A nanobody loop against a phosphoribulokinase/uridine kinase domain

An aspartate sits on a short helix beside a pocket of aromatic and aliphatic side chains, a charge at the edge of an otherwise greasy site. It belongs to the target, a phosphoribulokinase/uridine kinase domain-containing protein from Alphaproteobacteria. Every structure and binding effect described here was predicted by computation, and none was measured.

The target sequence: MRVSQETKGFIATDALIDRLRARQDIRLIGIDGLPVSGKSTLADRLIKSFDADVIYLDDFVLPQNAWPEPIKPRFPFPYMRHAAFFEAVETLAQSGACRYQLYDWEAGALGPWKEIRLGEKLIVVEGVSALAERLAPLYDLKVWIESDAATTLQASLDRGVGAWERQWRDLFMPSVERYMETRPLERADIVVPGRGA

The starting nanobody: QVQLQESGGGLVQAGGSLRLSCTASGRTSIIEAVGWFRQAPGKEREFVATVDWSSGSTDYADSVKGRFTISRDNAKNTVYLQMNSLKPEDTAVYYCAAERPSIFYVKGDYAYWGQGTQVTVSS

Numbering runs sequentially along each chain and follows no antibody scheme. That aspartate is the target's Asp58, and in the starting model the binder's CDR3 loop lay against it and reached into the pocket. All the mutations below were in CDR3. Each variant was compared with the baseline, the best design up to that point.

The first variant was p.Phe104Tyr. The binder's phenylalanine had packed in the pocket against the target's Pro35, Trp168, Phe172, Met173 and Val176. The predicted effect was positive, and this became the baseline. Tyrosine kept most of that packing, reached the target's Tyr79 and Val128, and hydrogen-bonded to Tyr79. The likely advantage was a ring that still filled the pocket while offering a hydroxyl to a polar partner.

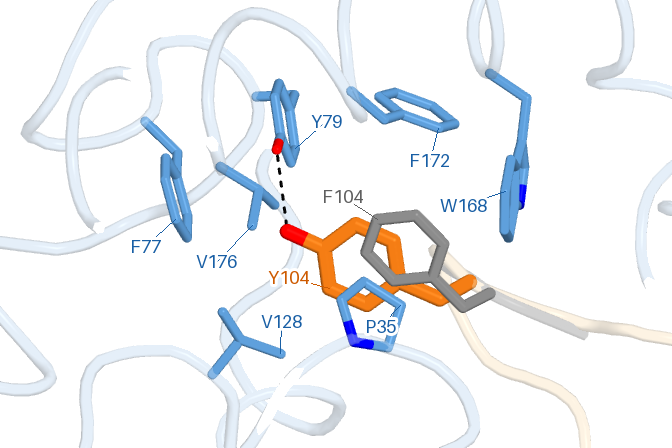
The p.Phe104Tyr site, with the old side chain gray, the new one orange, and target residues including Pro35, Tyr79 and Phe172 blue. Each close-up shows one of several predicted models, with close polar atoms joined by dashes; the description keeps to bonds found in a majority of the models.

In p.Ser102Asp + p.Tyr112Ser, the binder gave up a serine that hydrogen-bonded to the target's Asp58 and a tyrosine that only grazed its Asp44 and Tyr56. The predicted effect was strongly negative. No reliable bound arrangement emerged, so there were no new contacts to read. A carboxylate beside Asp58 would plausibly be repelled, though the two mutations were not separated.

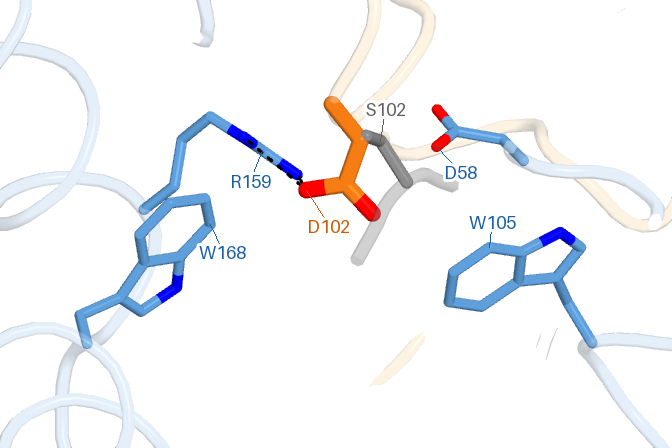
The p.Ser102Asp site with target Asp58, Trp105, Arg159 and Trp168.

Next came p.Pro101Lys + p.Ile103Val. The proline had rested on the target's Trp105, while the isoleucine packed against its Val61, Tyr79, Met80 and Phe172 and made a backbone hydrogen bond to Asp58. Together they had a positive predicted effect, and both joined Tyr104 in the baseline. Lysine still lay on Trp105, and valine kept the same partners as isoleucine. The contacts do not explain the gain, and neither mutation can be credited alone.

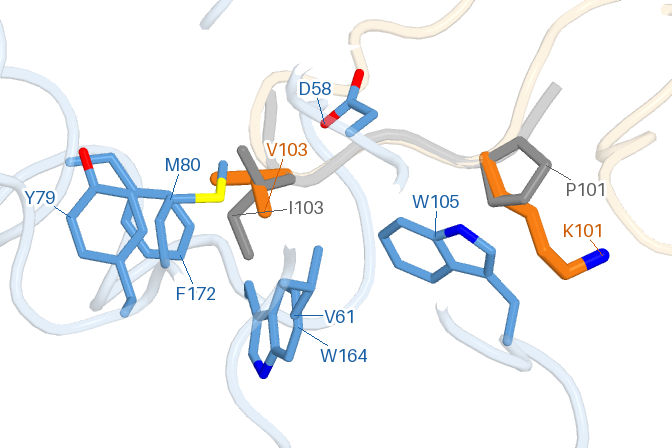
The p.Pro101Lys + p.Ile103Val sites with target Asp58, Val61, Tyr79, Met80, Trp105 and Phe172.

The variant p.Tyr112Lys replaced a ring that by now packed on the target's Asp44. Its predicted effect was neutral, and the baseline stood. Lysine also lay against Asp44 and added a hydrogen bond to the target's Tyr56. Polar contacts compete with water, which may be why this one bought nothing.

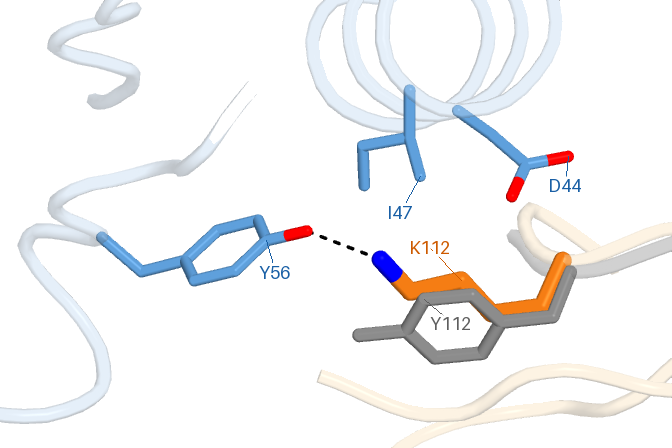
The p.Tyr112Lys site with target Asp44, Ile47 and Tyr56.

With p.Val103Ile + p.Tyr104Phe, two positions reverted while Lys101 stayed. Valine had packed on the target's Val61, Tyr79, Met80 and Phe172, and tyrosine on its Pro35, Val128, Phe172 and Val176, with the hydrogen bond to Tyr79. The predicted effect was negative. Isoleucine traded Met80 for Trp164, and phenylalanine touched Trp168 and Met173 but lost Val128 and the hydrogen bond. That fits the earlier preference for tyrosine, although isoleucine may have contributed.

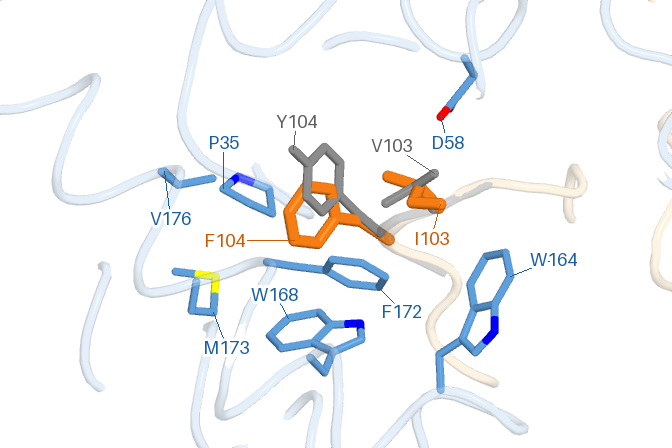
The p.Val103Ile + p.Tyr104Phe sites with target Pro35, Asp58, Trp164, Trp168 and Phe172.

On its own, p.Ser102Leu removed the serine's hydrogen bond to the target's Asp58. Here the predicted effect was large and negative, and the complex could not be modelled with confidence. Leucine is bulkier and has no side-chain donor. Taken with the aspartate variant, this suggested that the position needs a small residue able to donate to the carboxylate.

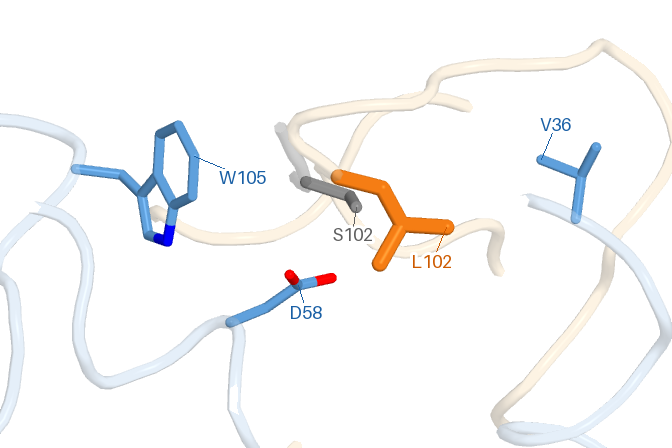
The p.Ser102Leu site with target Val36, Asp58 and Trp105.

The mutation p.Tyr104Arg exchanged the pocket ring, hydrogen-bonded to the target's Tyr79, for a long cation. A strongly negative predicted effect followed. Arginine formed a salt bridge with Asp58 and packed on Tyr79, Trp168 and Phe172, but it left Pro35, Val128 and Val176, and the binder's Val103 lost its backbone bond to Asp58. The charge pair apparently could not pay for a poorly filled pocket and a disturbed neighbor.

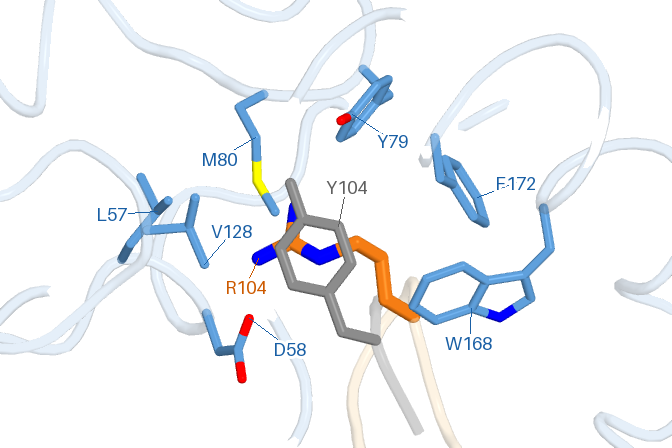
The p.Tyr104Arg site with target Asp58, Tyr79, Val128, Trp168 and Phe172.

In p.Val103Leu, a longer side chain replaced the valine that sat against the target's Val61, Tyr79, Met80 and Phe172. The predicted effect was negligible, so valine stayed. Leucine reached the target's Trp105 and Trp164 but lost Met80 and the backbone bond to Asp58, while the binder's Arg100 gained a salt bridge to that aspartate. These gains and losses may have cancelled.

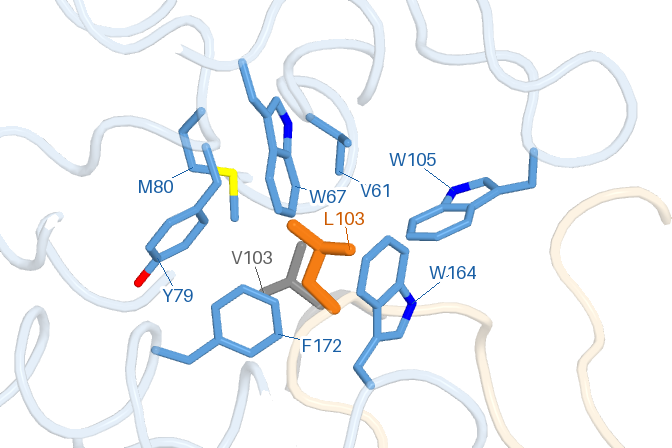
The p.Val103Leu site with target Val61, Tyr79, Met80, Trp105, Trp164 and Phe172.

The same valine was replaced again in p.Val103Leu + p.Asp109Met, along with an aspartate that packed on the target's Val36 and formed a salt bridge with its Arg195. For this pair the predicted effect was negative. Leucine made the same contacts as before, whereas methionine merely brushed Val36, Arg159 and Arg195. Since leucine alone had been neutral, the lost salt bridge was the likely cost.

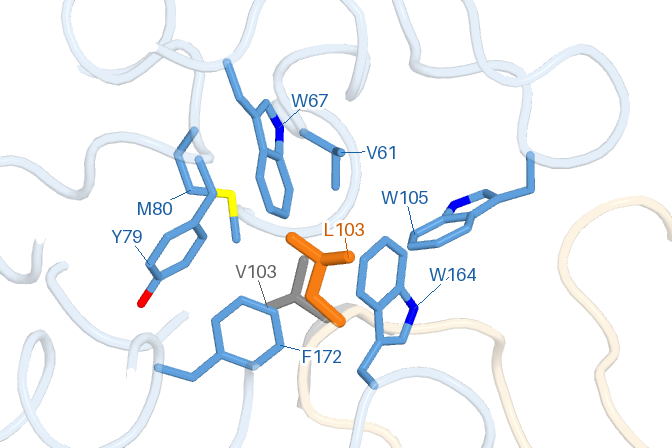
The p.Val103Leu site in the double variant, with target Val61, Tyr79, Trp105, Trp164 and Phe172.

The variant p.Asp109Glu lengthened the acid that paired with the target's Arg195. Its predicted effect was essentially nil, and aspartate was retained. Glutamate kept Val36 and formed salt bridges with both Arg159 and Arg195. Negative charge seemed to matter more than reach, perhaps because the added bridge was offset by having to order a more flexible side chain.

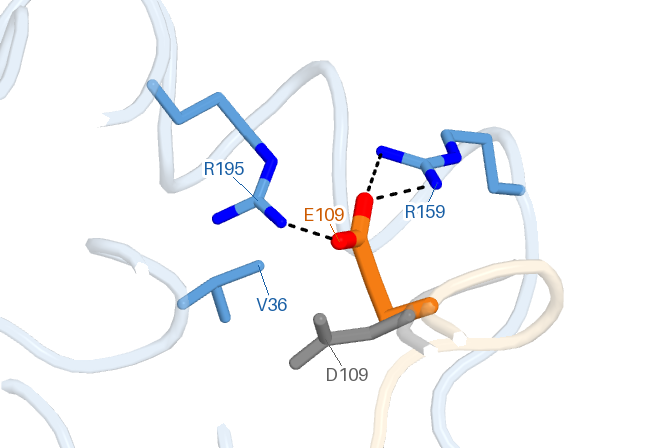
The p.Asp109Glu site with target Val36, Arg159 and Arg195.

Two valines were enlarged in p.Val103Phe + p.Val106Leu. The first had occupied the target patch around Val61 and Met80, and the second had packed on the target's Val36, Ser156, Arg159 and Trp168. The predicted effect was sharply negative. Phenylalanine reached the target's Trp67, Trp105 and Trp164 but lost Met80 and the backbone bond to Asp58, and leucine traded Arg159 for Val161. The binder's Tyr105 also left Val161, and its Lys107 lost a main-chain hydrogen bond with the target's Gly160. Added bulk at either position, or both, probably displaced the loop.

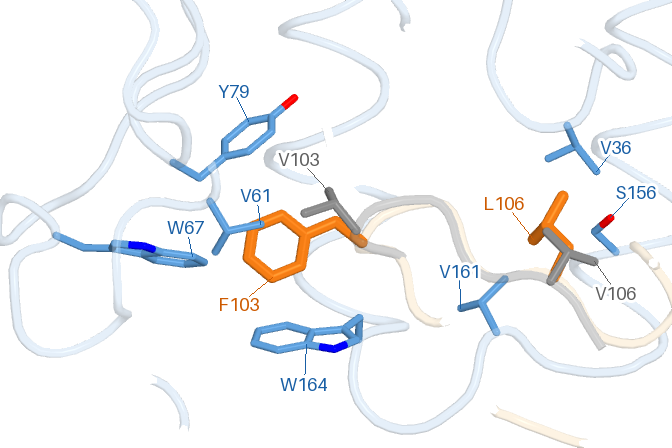
The p.Val103Phe + p.Val106Leu sites with target Val36, Val61, Trp67, Ser156, Val161 and Trp164.

With p.Tyr104Asp, a short acid replaced the ring that lay among the target's Pro35, Val128, Phe172 and Val176. The predicted effect was negative by a wide margin. The packing and the hydrogen bond to Tyr79 disappeared, and the new carboxylate sat close to Asp58. An emptied pocket and repulsion between like charges probably both counted.

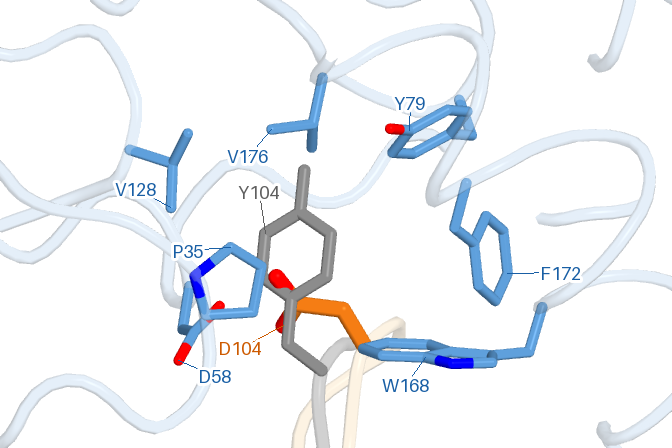
The p.Tyr104Asp site with target Pro35, Asp58, Tyr79, Val128 and Phe172.

The mutation p.Tyr104Ile put a branched aliphatic residue in place of the same tyrosine, the partner of the target's Tyr79. This too had a strongly negative predicted effect. Isoleucine touched Pro35, Trp168 and Phe172 but not Tyr79, Val128 or Val176, and the binder's Val103 lost its backbone bond to Asp58. Hydrophobicity alone was apparently insufficient without the length and flat face of a ring.

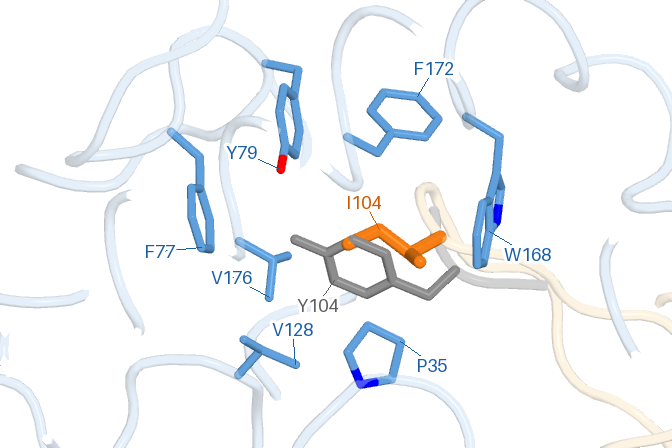
The p.Tyr104Ile site with target Pro35, Tyr79, Val128, Trp168, Phe172 and Val176.

In p.Tyr110Phe, the hydroxyl was removed from a residue that scarcely met the target's Thr41. The predicted effect was neutral, leaving the baseline unchanged. Phenylalanine was equally peripheral, so the hydroxyl had probably contributed little.

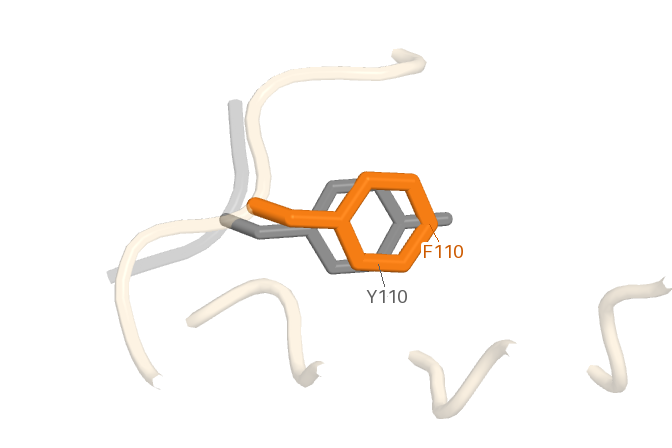
The p.Tyr110Phe site, with no target residue near enough to be drawn.

The variant p.Tyr105Leu altered the binder ring that lay over the target's Val161 and Gly162. Its predicted effect was negative. Leucine made only glancing contact with Gly160, Val161 and Trp168, and the binder's Val103 again lost its backbone bond to Asp58. A flat ring likely covers this glycine-rich stretch better than a branched chain can.

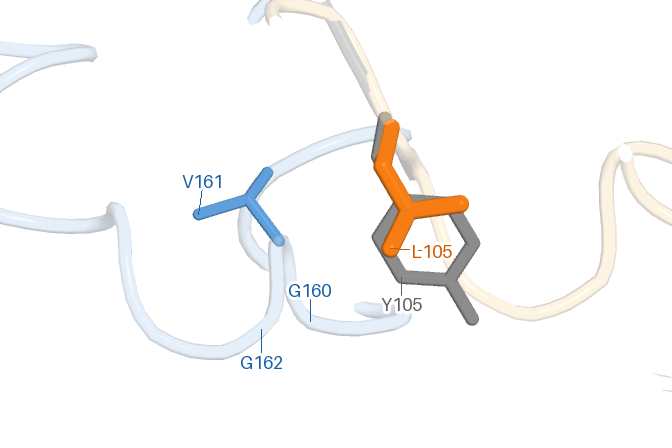
The p.Tyr105Leu site with target Gly160, Val161 and Gly162.

In p.Val103Ser + p.Gly108Asn, polar side chains replaced the valine on the target's Val61, Tyr79, Met80 and Phe172 and a glycine with no consistent target contact. The predicted effect was severely negative, and no dependable complex was obtained. Serine may have left the hydrophobic patch uncovered, or the loop may have needed glycine's backbone freedom; this variant could not distinguish the two.

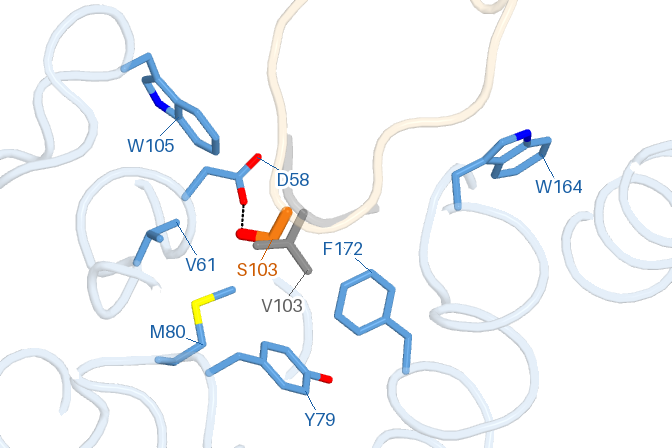
The p.Val103Ser site with target Asp58, Val61, Tyr79, Met80 and Phe172.

The best design overall was p.Pro101Lys + p.Ile103Val + p.Phe104Tyr. Its predicted effect relative to the starting nanobody was strongly positive, with moderate confidence in the modelled interface.

Its sequence: QVQLQESGGGLVQAGGSLRLSCTASGRTSIIEAVGWFRQAPGKEREFVATVDWSSGSTDYADSVKGRFTISRDNAKNTVYLQMNSLKPEDTAVYYCAAERKSVYYVKGDYAYWGQGTQVTVSS

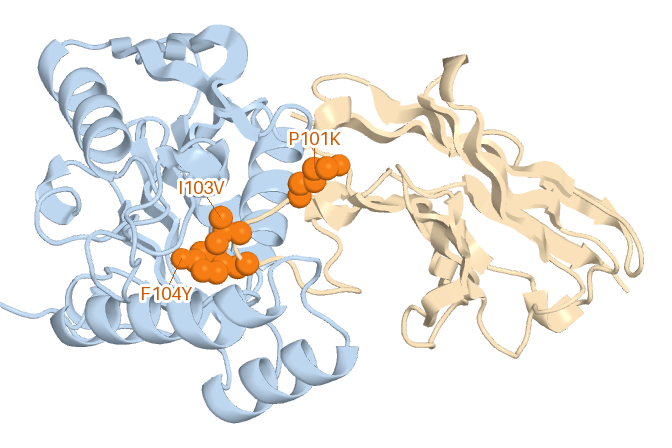
The final complex, with the target pale blue, the binder pale orange, and side chains that differ from the start as orange spheres.

For this target, the predictions favor an interface carried by binder positions 102 to 106. Position 104 wants an aromatic ring, preferably tyrosine, to fill the pocket and hydrogen-bond to the target's Tyr79. Position 102 favors serine facing the target's Asp58, position 103 a modest aliphatic residue such as valine or leucine, and position 105 a ring over the target's glycine-rich loop. Valine at 106 and lysine at 101 belong to the best design, though neither was tested alone. Further along, position 109 favors either acid opposite the target's Arg195, while 110 and 112 each tolerated a substitution.

The predictions argue against acids near the target's Asp58, bulk at binder position 102, non-aromatic residues at 104, loss of the charge at 109, and enlarging 103 and 106 together. They favor residues that keep the loop seated, since extra contacts brought no predicted gain when the central packing or backbone hydrogen bonds were given up to make them.